# Side-chain changes in a minibinder against a PemK/MazF toxin

The target is a PemK/MazF family toxin from a type II toxin-antitoxin system of Acidimicrobiia.

Target sequence: MRAGDVVRIDFGVPIGSEPGFVRPAVVVTADLVLEARPRTIHVVPITSNTRRRLPTEVPVSAAALDRPSAAQCHLCTVVRIQRVEEGDFGEIGAAALAEVRSLLGDLLDIG

Its site combines helices, strands and loops, and faces the second and third helices of a 66-residue minibinder.

Starting binder: SRDEKILKAVKEGGEIAKKSGSMKVFGIFGAIVNLIFVSVPSDKLKKELEKVFMEAEEEVLRKQEQ

Computed backbone of the complex, before any changes:
Amino acid sequence: MRAGDVVRIDFGVPIGSEPGFVRPAVVVTADLVLEARPRTIHVVPITSNTRRRLPTEVPVSAAALDRPSAAQCHLCTVVRIQRVEEGDFGEIGAAALAEVRSLLGDLLDIG
Amino acid sequence: SRDEKILKAVKEGGEIAKKSGSMKVFGIFGAIVNLIFVSVPSDKLKKELEKVFMEAEEEVLRKQEQ
């Protein structure tokens, strides 16, 4: 697992309009932390609903994404590693990952 | 130094996250630390930040399991 990988996350039972059970997401945990065998990872959910373009969304593509997709940076969250489905779903690539990280930095005002 | 200021701020955030016992608070804290990892070239600072992050993760998860 590396930063920029697409994973599928079991978010559990949704509360309100939040994502349902299993959804794609991009890993944004730093590679150094991933090498330390963490019990949690930080992820940004991916949506195929790109009709409503939000300023906090970054266009992304990967092998496992069969439609135009966007990373929803404002929904960045931490999940336990057990919620990650096994499998290879591709990656969004270094340029897109850098855009996601830049927007996260803007949202957190560290930027 | 700048590295000392960064480390101090991250240690303070880690204590807030640990005291909270909240996955949501840890999520915000961890997002900040992960972004700092990407922008900081110092290996010494990276190791200190990793230690603070992993300790906060362990404590928050421990409180969640109680």

The site includes the target's nonpolar Leu32, Val33, Leu104 and Leu108 in helices, Thr40, His42 and Arg80 in strands, and Pro38 and Arg39 in a loop.

All structures and outcomes here are computed rather than measured. Each mutant is made from, and compared with, the running best, initially the starting binder.

## Mutant 1: E65W

Problem: The binder's Glu65, on helix 3, forms salt bridges with the target's Arg39 and Arg80. What happens with tryptophan there?

Solution: Predicted affinity decreases, and Glu65 stays. The mutant cannot be placed reliably, but a neutral ring cannot form salt bridges, which probably explains the loss.

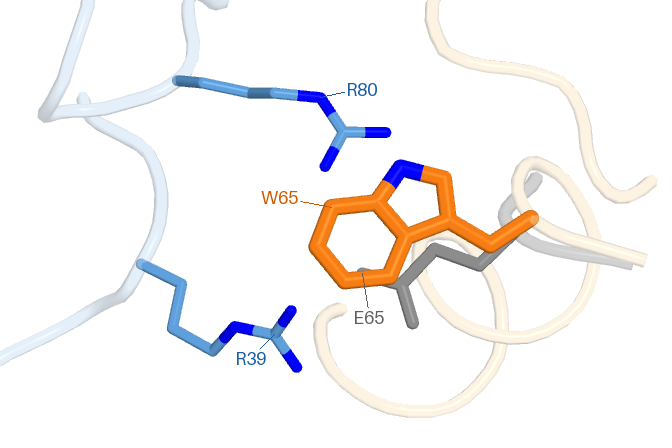
E65W, with the old side chain gray, the new one orange, and target Arg39 and Arg80 blue. In every panel, a dashed line is a polar contact in that particular model; a bond that most other predictions lack is treated as absent in the text.

## Mutant 2: L61E

Problem: One turn earlier, the binder's Leu61 rests against the target's Arg39 and Thr40. How does glutamate fare?

Solution: The modelled interface deteriorates sharply, so leucine remains. No dependable arrangement emerges. Despite the nearby arginine, this position may need nonpolar contact more than an opposite charge.

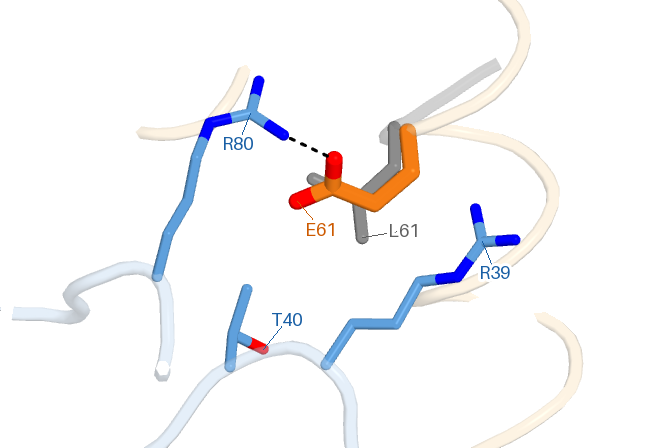
L61E beside target Arg39, Thr40 and Arg80.

## Mutant 3: L61W

Problem: What if the same leucine, against the target's Arg39 and Thr40, becomes tryptophan?

Solution: The predicted loss is large, and the change is dropped. The new contacts are uncertain. Hydrophobic character alone seems insufficient, perhaps because the rigid ring is too bulky.

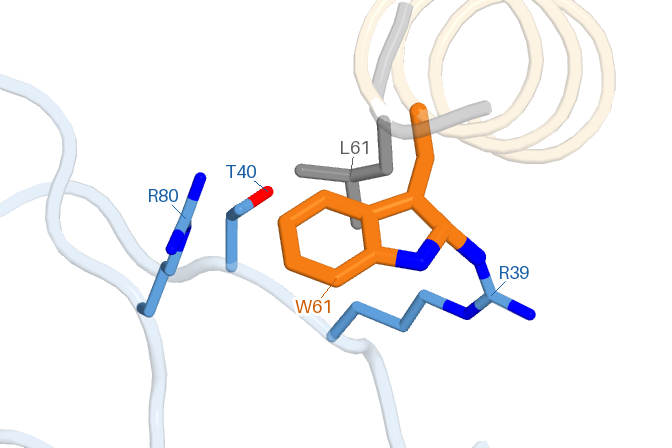
L61W with target Arg39, Thr40 and Arg80.

## Mutant 4: A31L

Problem: The binder's Ala31, on helix 2, hydrogen-bonds through its backbone to the target's His42. What does leucine do here?

Solution: Predicted affinity rises, and A31L joins the running best. Leu31 keeps the backbone bond and adds contacts with the target's His42, Cys76, Leu104 and Leu108, probably filling hydrophobic space that alanine leaves empty.

Elsewhere, binder Glu50 now meets target Ala36. The binder's Ile32 and Phe53 ease away from target Leu108 and His42, respectively, and its Glu65 loses the bridge to target Arg80. The new burial apparently outweighs these costs.

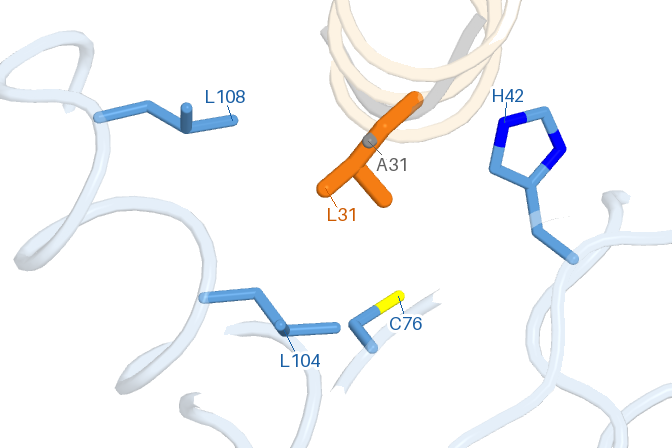
A31L among target His42, Cys76, Leu104 and Leu108.

## Mutant 5: F26P

Problem: Phe26, on the binder's helix 2, touches the target's Val78. What follows from a change to proline?

Solution: The modelled interaction gets much weaker, and Phe26 is retained. There is no trustworthy structure to inspect, but proline lacks the amide hydrogen used in helical bonding and may distort the helix, besides removing the aromatic ring.

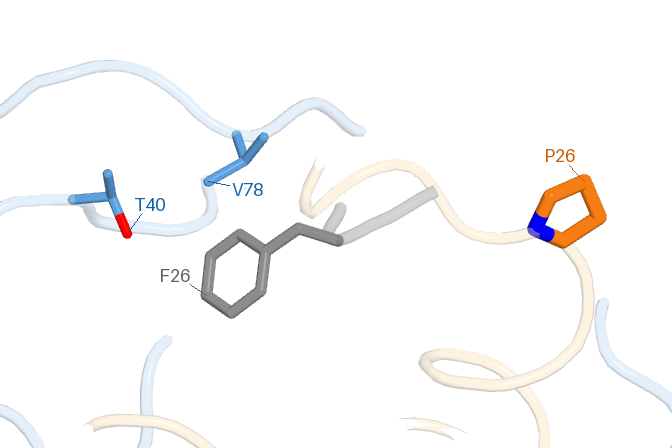
F26P laid onto the earlier design's pose, near target Thr40 and Val78.

## Mutant 6: L35H

Problem: The binder's Leu35, on helix 2, nestles against the target's Arg101, Leu104 and Ile110. How does histidine compare?

Solution: Predicted affinity falls, leaving the running best unchanged. His35 keeps target Ile110 and reaches Gly105 but loses Arg101 and Leu104, while binder Glu50 picks up target Leu32. A flat, polar ring probably fits this largely nonpolar patch less well.

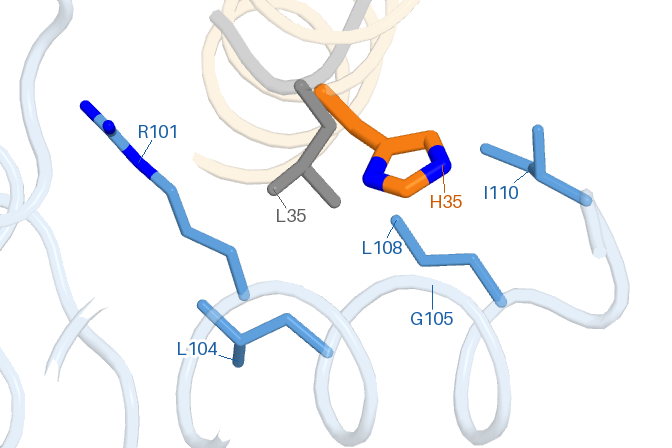
L35H with target Arg101, Leu104, Gly105, Leu108 and Ile110.

## Mutant 7: E57L

Problem: Glu57, on the binder's helix 3, lies along the target's Pro38, Arg39 and Thr40. It hydrogen-bonds to the backbone of Arg39 and Thr40 and to the Thr40 side chain. What is the effect of leucine?

Solution: Predicted affinity decreases steeply, so Glu57 stays. The binder's placement becomes unclear. Leucine's side chain cannot make hydrogen bonds, a likely cause.

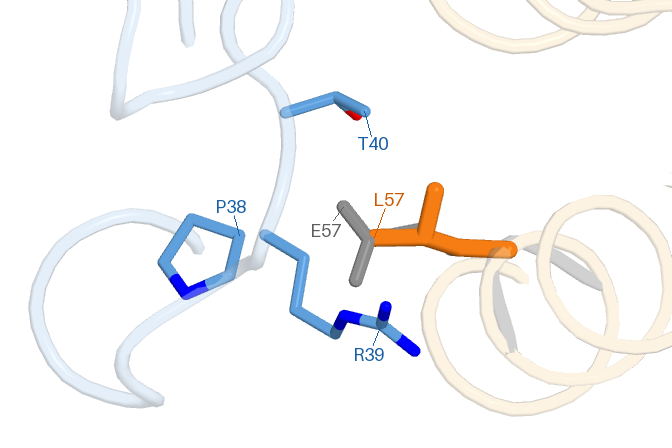
E57L overlaid on the earlier pose, with target Pro38, Arg39 and Thr40.

## Mutant 8: M54L

Problem: The binder's Met54, on helix 3, spans the target's Ala36 and Pro38. What happens when it becomes leucine?

Solution: The modelled interface deteriorates, and methionine is kept. Leu54 holds only Pro38, and binder Glu50 also loses target Ala36. The shorter, branched side chain seems to lack methionine's reach.

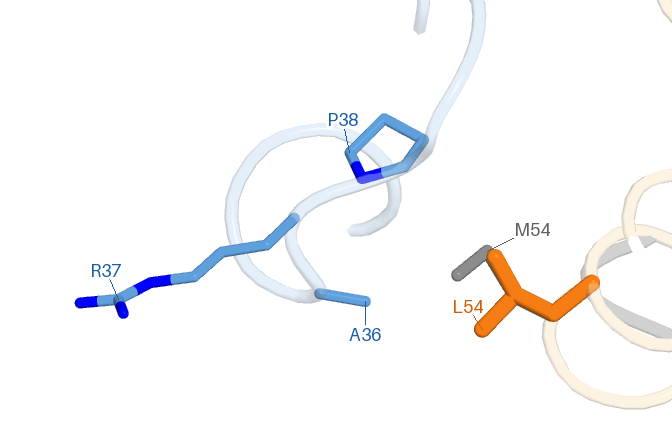
M54L beside target Ala36, Arg37 and Pro38.

## Mutant 9: Q64W

Problem: Gln64, near the end of the binder's helix 3, only grazes the target's Arg80. How does tryptophan fare?

Solution: A large predicted loss follows, and the change is discarded. The complex is too uncertain to interpret, and glutamine's marginal contact does not explain the result.

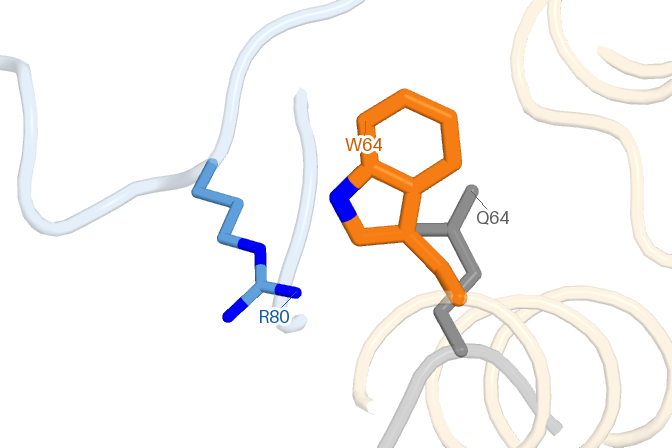
Q64W near target Arg80.

## Mutant 10: E57F

Problem: What if the binder's Glu57, hydrogen-bonded to the target's Arg39 and Thr40, becomes phenylalanine?

Solution: The modelled interaction becomes far weaker, and the running best stands. No reliable geometry results. Like leucine, phenylalanine presumably fails to satisfy the polar groups that glutamate engages.

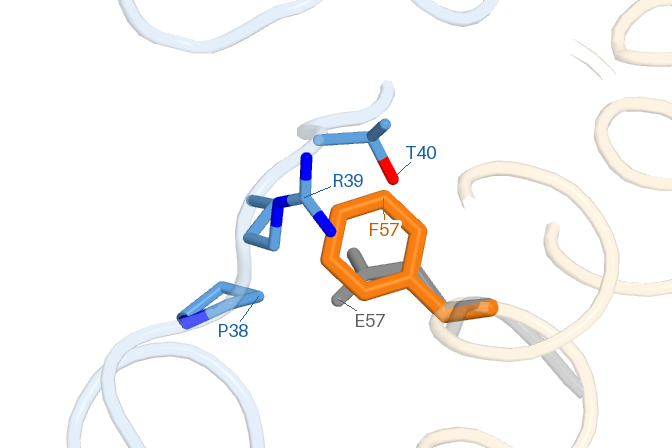
E57F superimposed on the earlier pose, with target Pro38, Arg39 and Thr40.

## Mutant 11: E57T

Problem: Threonine carries a hydroxyl. How does it serve in place of the binder's Glu57, against the target's Pro38, Arg39 and Thr40?

Solution: Predicted affinity falls sharply, so glutamate remains. The contacts cannot be assigned with confidence, but threonine is probably too short to reproduce glutamate's bonds.

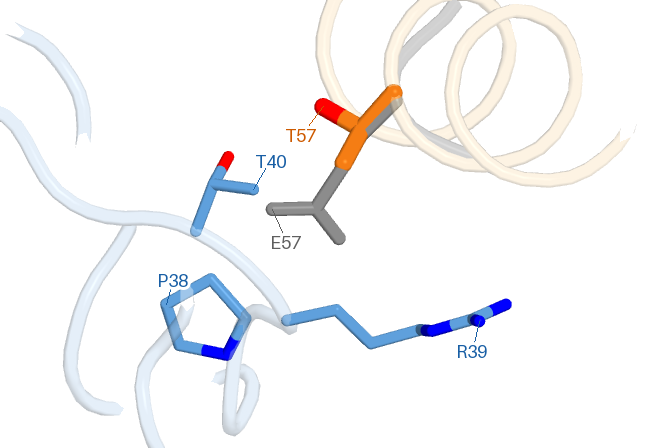
E57T facing target Pro38, Arg39 and Thr40.

## Mutant 12: E50V

Problem: The binder's Glu50, on helix 3, contacts the target's Ala36 in the running best. What does valine bring?

Solution: Predicted affinity increases greatly, and E50V is carried forward with A31L. Val50 sits against the target's Leu32 instead. The likely benefit is that a compact nonpolar group covers a hydrophobic surface without the cost of stripping water from a carboxylate.

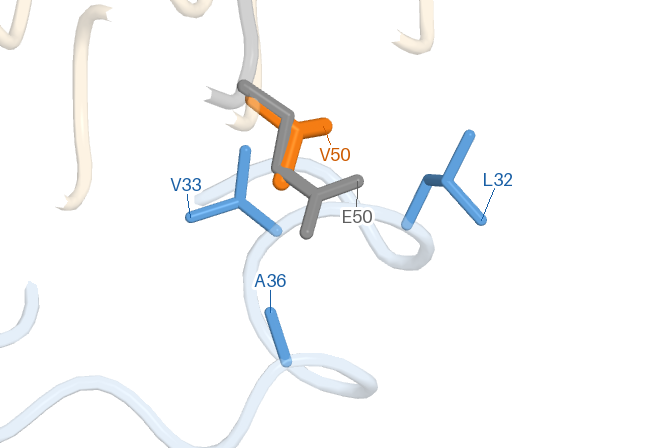
E50V with target Leu32, Val33 and Ala36.

## Mutant 13: L61E

Problem: With Val50 in place, the binder's Leu61 still lies against the target's Arg39 and Thr40. How does glutamate fare in this setting?

Solution: Again the predicted loss is large, and Leu61 stays. Glu61 touches target Arg39 and forms a salt bridge with Arg80, but leaves Thr40. That threonine also loses its packing with binder Glu57, though it gains binder Met23. The new charge pair apparently cannot make up for leucine's fit.

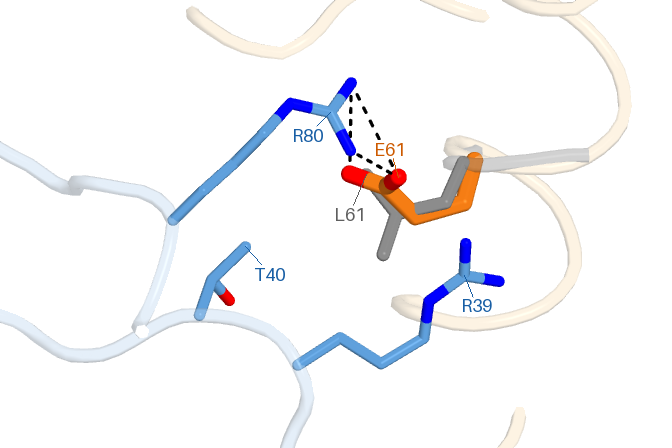
L61E alongside target Arg39, Thr40 and Arg80.

## Mutant 14: E57R

Problem: The binder's Glu57 still bonds to the target's Arg39 and Thr40. What does reversing its charge with arginine do?

Solution: The modelled interface deteriorates severely, and the change is set aside. The binding arrangement is unresolved. Arginine offers hydrogen-bond donors where acceptors seem needed, and target Arg39 may repel it.

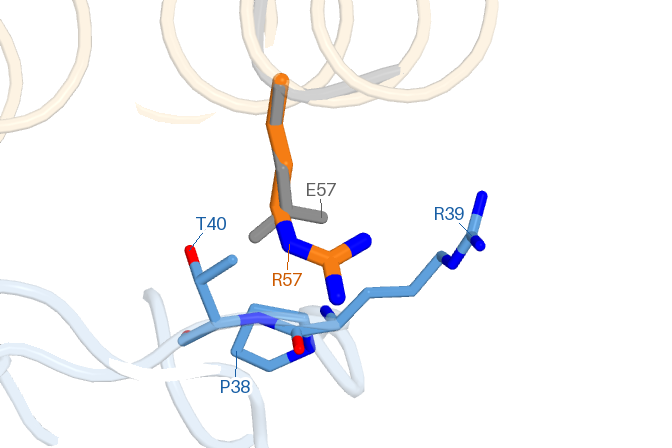
E57R laid over the earlier pose, with target Pro38, Arg39 and Thr40.

## Mutant 15: E57S

Problem: What if serine replaces the binder's Glu57 along the target's Pro38, Arg39 and Thr40?

Solution: Predicted affinity decreases, so Glu57 is retained. Ser57 hydrogen-bonds to target Thr40 but loses the packing and the bonds to the target's backbone. The binder's Met23 and Phe53 now touch target Thr40 and His42, respectively, and its Glu58 forms a salt bridge with target Arg39. These may partly offset serine's short reach.

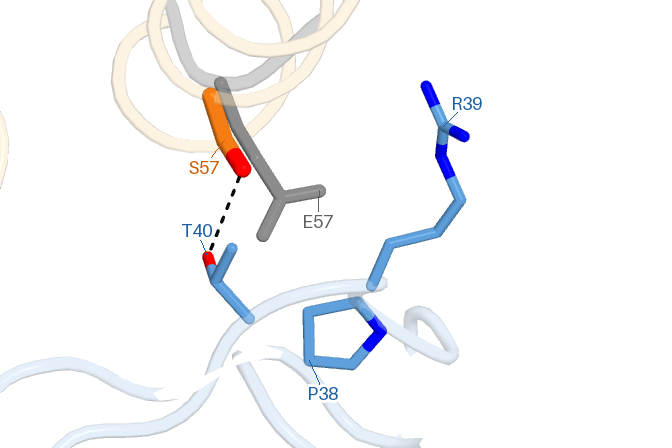
E57S next to target Pro38, Arg39 and Thr40.

## Mutant 16: F37I

Problem: Phe37, on the binder's helix 2, covers the target's Ala30 and Leu32. How does isoleucine compare?

Solution: The modelled interaction gets stronger, and F37I enters the running best. Ile37 touches the same residues, while binder Met23 loses contact with target Val78. The contacts do not explain the predicted gain, though a smaller side chain may fit more easily.

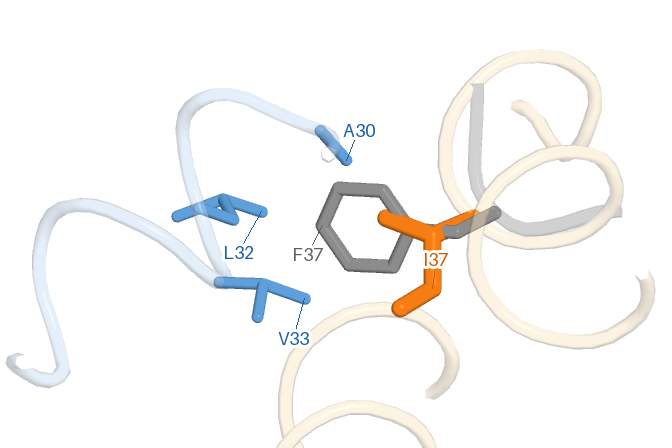
F37I beside target Ala30, Leu32 and Val33.

## Mutant 17: I32E

Problem: The binder's Ile32, on helix 2, now just brushes the target's Leu108. What happens with glutamate?

Solution: Predicted affinity is essentially unchanged, and the running best keeps Ile32. Glu32 makes similarly faint contact, suggesting that this position is peripheral enough to tolerate a charge.

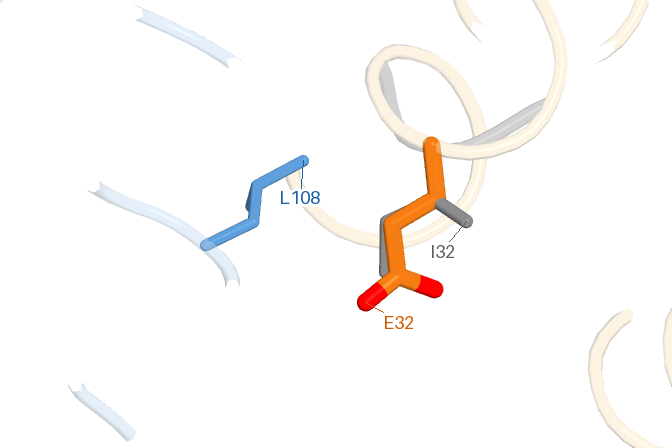
I32E near target Leu108.

## The overall best

The best design combines A31L, E50V and F37I. Its interface is confidently modelled, and its predicted affinity is far above that of the starting binder.

Final binder: SRDEKILKAVKEGGEIAKKSGSMKVFGIFGLIVNLIIVSVPSDKLKKELVKVFMEAEEEVLRKQEQ

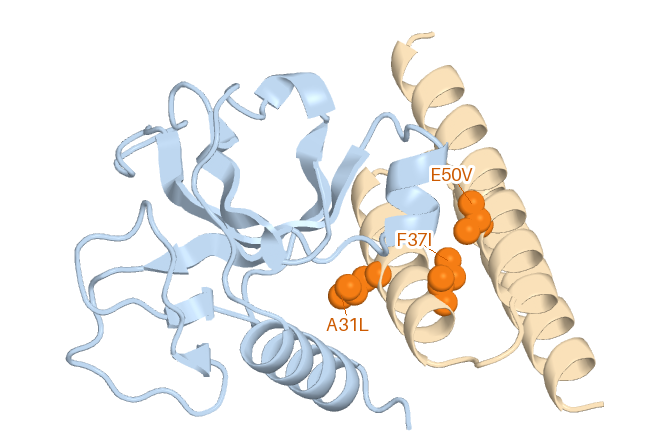
The final complex, with the target pale blue, the binder pale orange, and side chains that differ from the start as orange spheres.

## What this target wants from a binder

On the binder's helix 2, the predictions favor aliphatic side chains: Leu31 and Leu35 around the target's Leu104, and Ile37 against its Ala30 and Leu32. Hydrogen bonds accompany them, from the backbone of binder Gly27 and Leu31 to target His42, and from binder Asn34 to the backbone of target Ala30.

On helix 3, they favor a small nonpolar Val50 against the target's Leu32 and Val33, and a long, flexible Met54 across its Ala36 and Pro38. Binder Glu57, bonded to target Arg39 and Thr40, outperforms every replacement tried. Binder Leu61 supplies nonpolar contact beside it, and Glu65 supplies a negative charge for target Arg39 and Arg80.

The predictions disfavor proline at binder position 26, histidine at 35, leucine at 54, glutamate at 50 or 61, and tryptophan at 61, 64 or 65. Extra bulk or a new salt bridge is no guarantee of a predicted gain when it displaces a side chain that already fits.